# Mutating a minibinder against a Nostoc NAD(P)H-dependent oxidoreductase

This site on the NAD(P)H-dependent oxidoreductase from Nostoc sp. poses a mixed chemical problem. A β-strand offers backbone groups that need hydrogen-bond partners, while the flanking helices present nonpolar side chains bordered by charges. The starting 67-residue minibinder pairs its second strand with that target strand and lays its first strand and first helix against the surrounding surface.

Target sequence: MPHFTPELDGDTLPTSVRDWRAVLEKYDGVIISTPEYAYGMPGVLKNALDWIVSSGELVGKPVATISASPSELGGSKAHASLVLTLTALAANLVEGGSVTISFIGKKLNANGELTDLNTVQSLKFLLDALVRGIIDNRK

Starting binder: GRIVEFAFDIKGERILIIAGAENREEAAGFFYLIEELMEDLGVDEEEVERFRKRRREFLEAFEEEDE

Predicted structure:
């Protein structure tokens, strides 16, 4: 997917952007997970979101958000930035659909399984909130 | 960096999961998180195995770049 360029957002829309927009339209709800780089989300994620500002594929769509990092803050600053971007996209950020996972490396066992019961419970709550938001969003 | 996506159904609802990953550790963390959610959702063994195959393939692509 190319870098967002407003001059290409029209009759010359890149095929990868068209496909990305079509993917988003297919689903009833979206979960977005981000790590944190320099207090922000990865550039590839931000760029994908930039391409849907004008077309509005997330407008009113139920969305839940996750951040995870090895640090105590769990990517909370990138998470906050993601929420601001999604708010600008007019996404339906479902109540209870936000989870920050601190110390993710200590919460996974050698097989990569999530062993922290509080984190597991938070993720279950996030998913239930998203499903409830999808049902409530349906007309 | 790469966008990682995976889609599944729960209670008749179609859900897309998206993550941005700049390296192998981030991609691995994302895939392990999704596997835990799938187990809690009661996703059948065939879907879980399909997910694990996708994870292996995706992580191998990063391994060539990060090492």
């Amino acid at each position: 997917m190319p870098h967002f360029t407003p001059e290409l957002d029209g009759d010359t829309l890149p095929t990868s952007v068209r496909d990305w927009r079509a993917v988003l339209e297919k689903y009833d709800g979206v979960i977005i997970s981000t790590p944190e780089y320099a207090y922000g989300m990865p550039g590839v994620l931000k760029n994908a979101l930039d391409w849907i500002v004008s077309s509005g594929e997330l407008v009113g769509k139920p969305v839940a958000t996750i951040s995870a990092s090895p640090s105590e803050l769990g990517g909370s600053k990138a998470h906050a930035s993601l929420v601001l971007t999604l708010t600008a996209l007019a996404a339906n950020l479902v109540e209870g659909g936000s989870v920050t996972i601190s110390f993710i490396g200590k919460k996974l066992n050698a097989n990569g399984e999530l062993t922290d019961l509080n984190t597991v419970q938070s993720l279950k709550f996030l998913l239930d909130a998203l499903v409830r938001g999808i049902i409530d969003n349906r007309k | 960096g790469r966008i990682v996506e995976f889609a599944f159904d729960i209670k008749g609802e179609r859900i897309l999961i998206i993550a941005g990953a700049e390296n192998r550790e981030e991609a691995a963390g994302f895939f392990y998180l999704i596997e835990e959610l799938m187990e809690d959702l009661g996703v059948d063994e065939e879907e879980v195995e399909r997910f694990r195959k996708r994870r292996r393939e995706f992580l191998e692509a990063f391994e060539e770049e990060d090492e």

All structures and binding outcomes here are computed predictions, not assay results. Each round mutates the running best binder, which is replaced only when a variant comes out ahead.

## The strands and the middle of the helix

In round 1, Ile3Leu leaves computed binding about the same. Either isomer at this first-strand position rests on the target's Val44 and Leu45, suggesting some freedom of shape. A hydrogen bond from the binder's Asn23 to the target's Tyr37 disappears without evident cost.

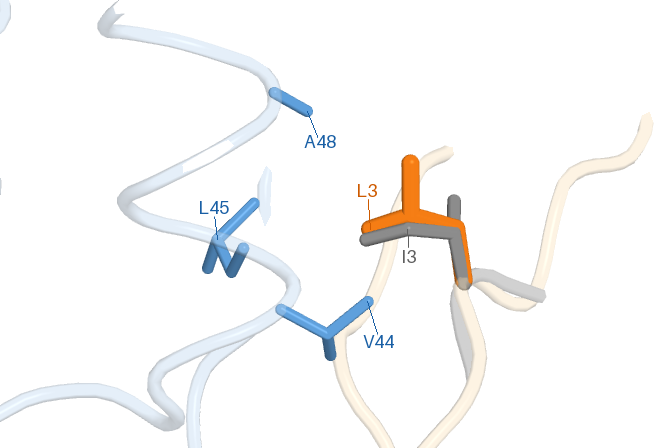
Ile3Leu beside target Val44, Leu45 and Ala48, with the old side chain gray, the new one orange and target residues blue. Here and below, any dashes link polar atoms that lie close in one sampled model; a bond that most other predictions lack is treated as absent in the text.

Round 2 tries Leu33Ile, which is predicted to be harmless but brings no gain. This helix residue keeps its contact with the target's Leu123 and exchanges Ile66 and Ile101 for Leu114, so its partners remain nonpolar.

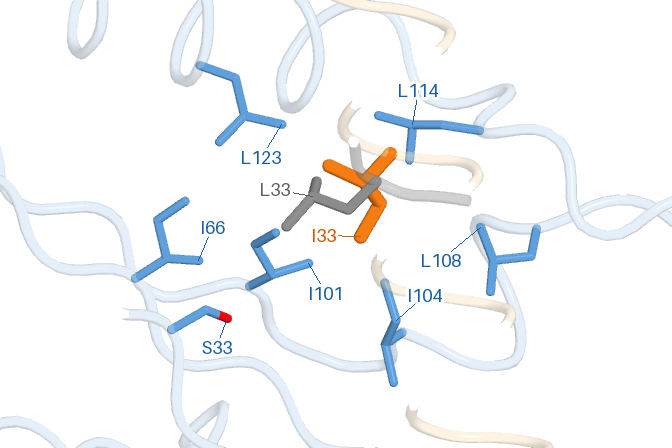
Leu33Ile among target Ile66, Ile101, Leu114 and Leu123.

Round 3 combines Glu13Lys and Tyr32Ile and comes out level. On the second strand, lysine removes the like-charge approach to the target's Asp28 but forfeits the salt bridge to its Arg138, effects that may cancel. In the helix, isoleucine retains contact with the target's Gly112 and adds Glu113.

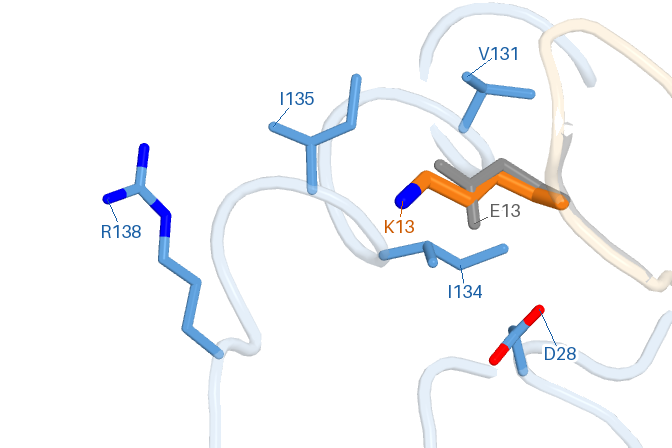
Glu13Lys near target Asp28, Ile134 and Arg138.

Ala7Lys, in round 4, is expected to leave affinity essentially unchanged. Both first-strand side chains lie against the target's Tyr27. Elsewhere, the binder's Asp40 loses its salt bridge to the target's Lys124, while binder Leu37 and Leu41 gain contact with that lysine. The starting design remains the running best.

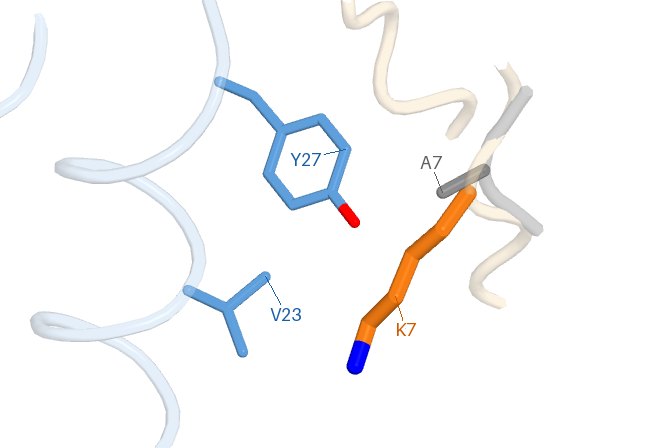
Ala7Lys beside target Val23 and Tyr27.

## Contacts with the target's loops

Round 5 pairs Arg14His with Glu22Pro, and computed binding goes down. The variant cannot be placed reliably on the target, so its contacts are unknown. Beforehand, the binder's Arg14 hydrogen-bonds to the backbone of target Lys26, and binder Glu22 sits in a loop against target Tyr37 and Pro42. Disturbing either could be responsible.

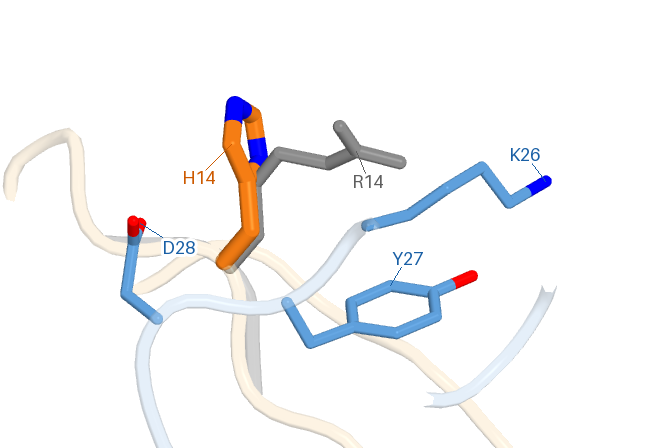
Arg14His with target Lys26, Tyr27 and Asp28.

In round 6, Tyr32Gly is expected to enhance affinity greatly, and it enters the running best. Tyrosine lies against Gly112 in a target loop, which glycine only grazes. The binder's Ile18 gains contact with target Ile32, while binder Phe30 leaves target Ser33. Glycine usually costs helix stability, but removing the ring may let the binder settle more favorably.

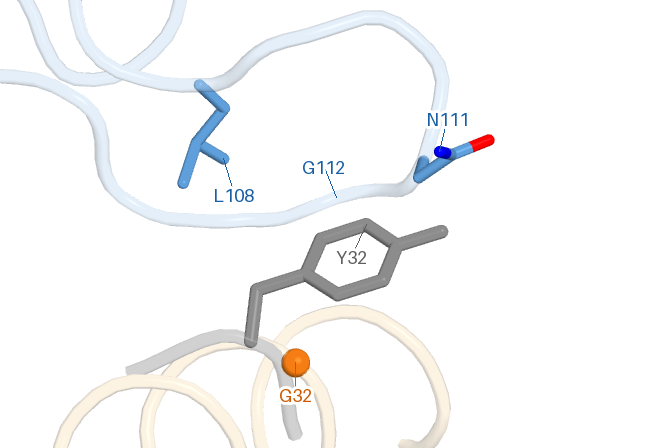
Tyr32Gly facing target Leu108, Asn111 and Gly112.

In round 7, Glu22Lys is predicted to destabilize the complex severely. The loop residue still meets the target's Tyr37 but loses Pro42. Charge reversal may matter too, although no lost salt bridge accounts for so large a drop.

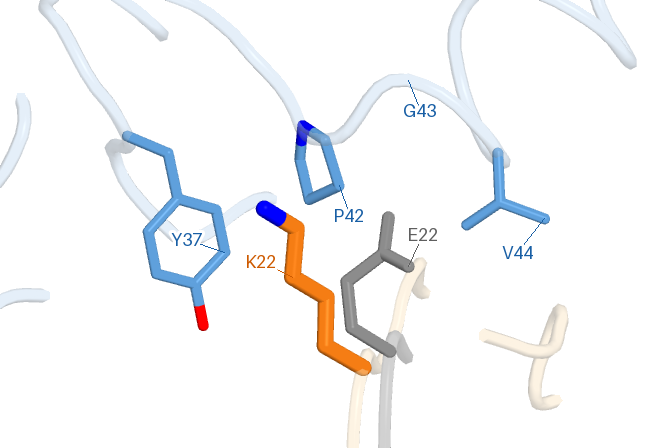
Glu22Lys near target Tyr37 and Pro42.

Round 8 introduces Lys11Arg and Gly29Asn, which together come out ahead and are carried forward. Arginine preserves the binder loop's salt bridge to the target's Asp128. In the helix, asparagine reaches the target's Ile104 and Leu108, where glycine has no consistent partner. Filling that space is a plausible explanation, but neither mutation is tested alone.

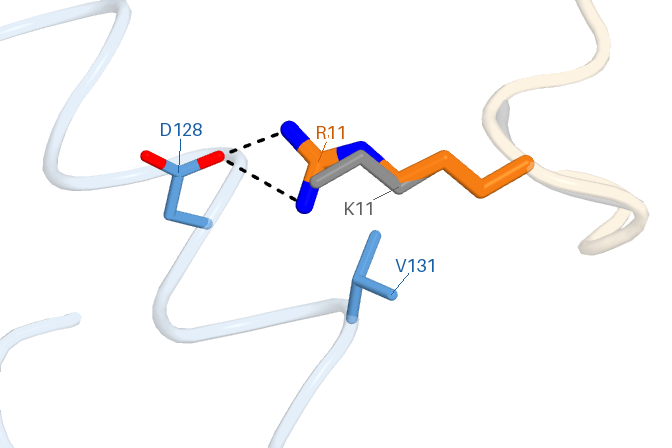
Lys11Arg beside target Asp128 and Val131.

## The pairing strand, the helix and nearby loops

With Ile17Phe and Leu37Ile in round 9, computed binding goes down. The strand residue still touches the target's Ile31, and the helix residue its Leu123 and Leu127. Neighboring contacts rearrange, with binder Ile18 trading target Ile32 for Val30, but these shifts offer no clear cause.

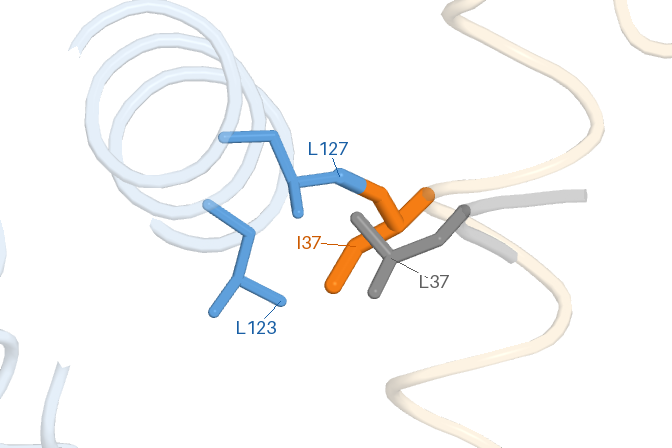
Leu37Ile against target Leu123 and Leu127.

With Ala19Gly and Glu36Ser in round 10, computed binding goes up, and both join the running best. Glycine nearly withdraws from the target's Ser33, which the binder's Phe30 now touches again. Serine keeps the target's Leu114 but gives up Val120, and binder Glu39 no longer sits close to the like-charged target Glu113. Less crowding or less repulsion could explain the gain.

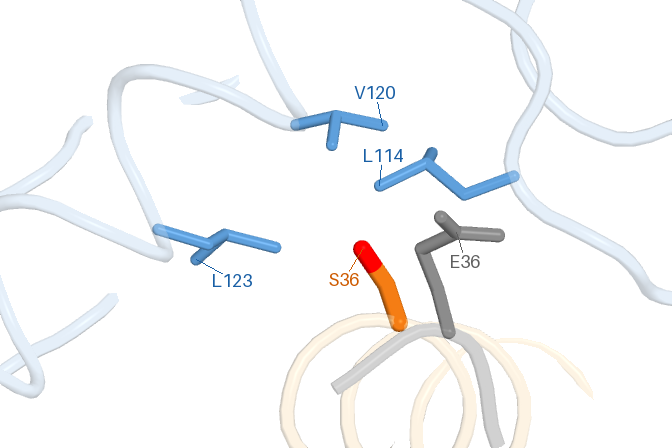
Glu36Ser near target Leu114, Val120 and Leu123.

Round 11, Gly20Val with Asp40Ala, comes out far behind in the prediction. At the end of the pairing strand, valine presses on the target's Pro35, Pro42, Val44 and Leu45, which glycine only skims. Alanine stays against the target's Lys124 but cannot form the salt bridge. The binder's Ile3 also loses target Leu45 and Ala48, suggesting displacement of the first strand.

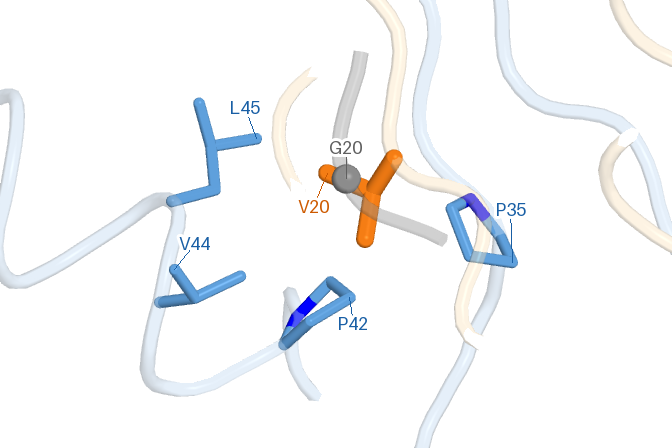
Gly20Val among target Pro35, Pro42, Val44 and Leu45.

Gly1Pro and Leu33Ile, in round 12, are expected to reduce affinity sharply. Proline loses the binder terminus's faint contact with target Val44, while isoleucine keeps target Ile101 and adds Ile66 and Leu123. The first strand loses contacts with the target's Ala48, Leu127 and Val131. The neutral result for Leu33Ile in round 2 casts suspicion on proline, but the binder has changed since then.

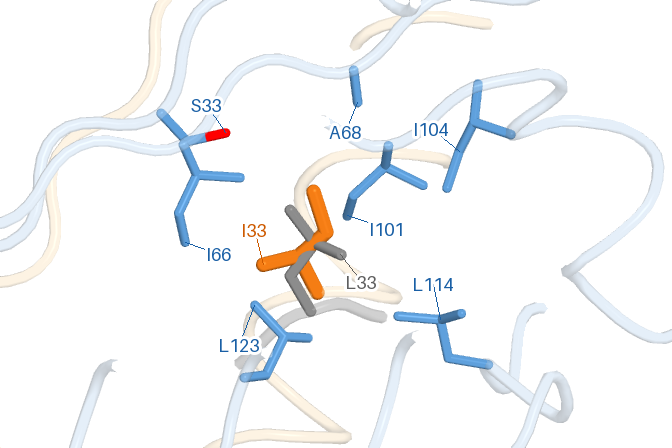
Leu33Ile surrounded by target Ile66, Ile101, Ile104 and Leu123.

## Side chains along and beside the shared sheet

In round 13, Leu16Trp and Ile18Trp make little difference to computed binding and are not retained. The binder's Trp16 reaches beyond target Tyr27 to Trp20, Val23 and Leu24, while binder Trp18 adds target Leu24, Leu45 and Leu49. Backbone pairing persists. This face evidently accommodates large rings, yet more contact brings no predicted advantage.

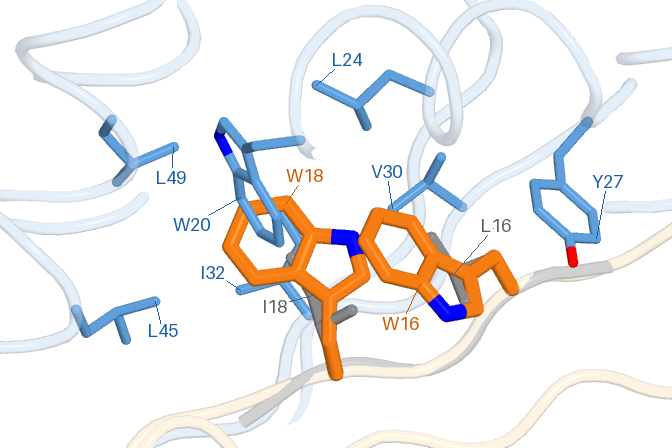
Leu16Trp and Ile18Trp with target Trp20, Leu24, Tyr27, Leu45 and Leu49.

Round 14 tests Glu13Asp and Arg14Lys, a pair predicted to be neutral. Aspartate maintains the salt bridge to the target's Arg138. Lysine loses arginine's hydrogen bond to target Lys26 and its salt bridge to target Asp28, but preserves the backbone pairing, which may matter more here.

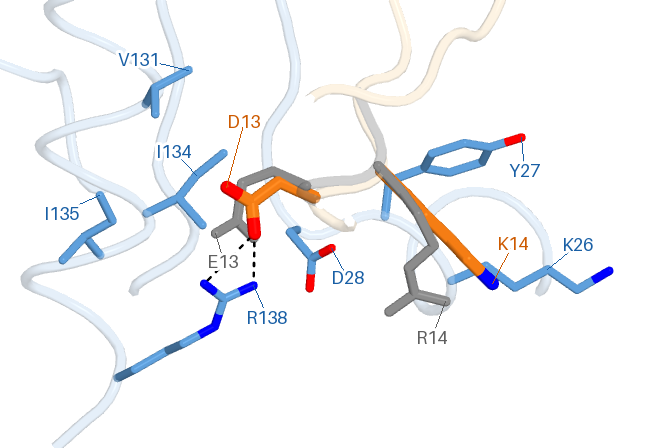
Glu13Asp and Arg14Lys near target Lys26, Tyr27, Asp28 and Arg138.

Round 15 brings Ala7Val and Leu41Met, together predicted to be very harmful. Valine keeps alanine's contact with the target's Tyr27, and methionine, in the loop after the helix, settles on target Leu127, which leucine hardly reaches. The binder's Ile3, Phe8 and Ile10 lose target Ala48, Leu127 and Val131, respectively. Either mutation might be shifting the first strand.

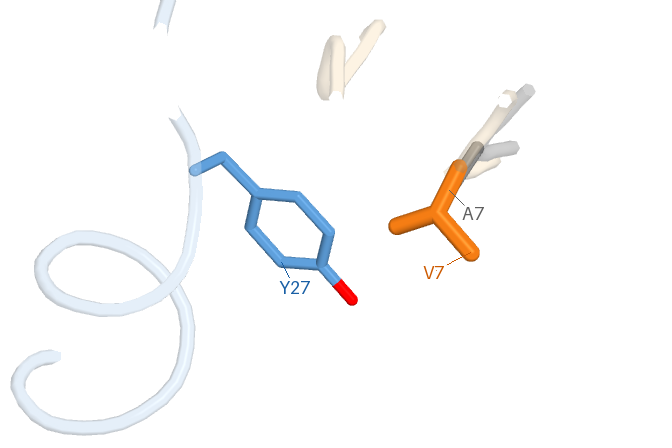
Ala7Val against target Tyr27.

In round 16, Ile17Val with Asn29Phe comes out behind. Valine still meets the target's Ile31, and phenylalanine adds target Ala68 to Ile104 and Leu108. Nearby, binder Phe30 leaves target Ser33, and binder Leu33 trades target Ile101 for Ile66 and Leu123. The ring may disturb helix packing, or the shorter valine may fit less well.

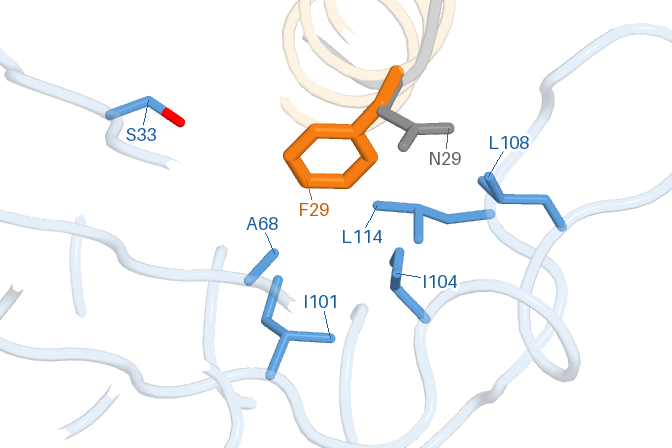
Asn29Phe among target Ala68, Ile101, Ile104 and Leu108.

Round 17 tests Gly20Val alone, and it is predicted to destabilize the complex. Valine turns glycine's glancing contacts with the target's Pro42, Val44 and Leu45 into firm ones, while the binder's Ile3 and Phe8 lose contacts. Bulk here probably pushes the first strand out of place. The larger drop in round 11 suggests that Asp40Ala adds a penalty in that pairing.

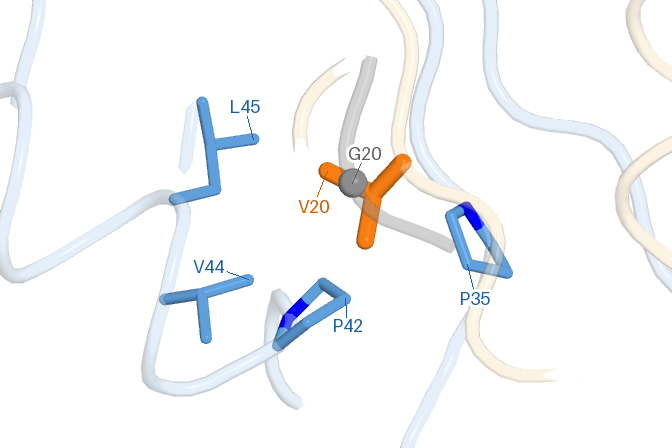
Gly20Val beside target Pro35, Pro42, Val44 and Leu45.

## The whole interface

The overall best design is that of round 10, carrying Lys11Arg, Ala19Gly, Gly29Asn, Tyr32Gly and Glu36Ser. It comes out far ahead of the start in the prediction, and its interface is modelled with confidence.

Final binder: GRIVEFAFDIRGERILIIGGAENREEAANFFGLIESLMEDLGVDEEEVERFRKRRREFLEAFEEEDE

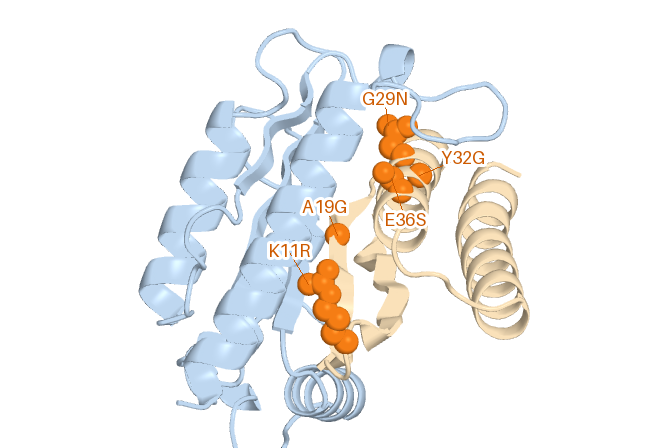
The final complex, with the target pale blue, the binder pale orange and side chains that differ from the start as orange spheres.

The predictions favor a binder whose positions 14, 16 and 18 pair through the backbone with the target from Asp28 to Ser33. Nonpolar side chains surround this pairing: binder Ile3 covers target Val44, Leu45 and Ala48; binder Phe8, Ile10 and Leu37 gather on target Leu127; and binder Ile15 and Ile17 meet target Ile31. At the rim, the binder's Arg11, Glu13 and Asp40 complement the target's Asp128, Arg138 and Lys124, although some variants lose a salt bridge at no predicted cost.

The clearest predicted preferences in the binder, each isolated by a single mutation, are glycine over tyrosine at 32, glycine over valine at 20, and glutamate over lysine at 22. Arg11 with Asn29, and Gly19 with Ser36, are supported only as pairs. Both replacements of Ile17 and both new prolines occur in disfavored pairs, so they warrant caution without individual blame. Enlarging positions 16 and 18 brings no computed gain, and the predictions generally disfavor changes that add local contact while loosening the first strand's packing.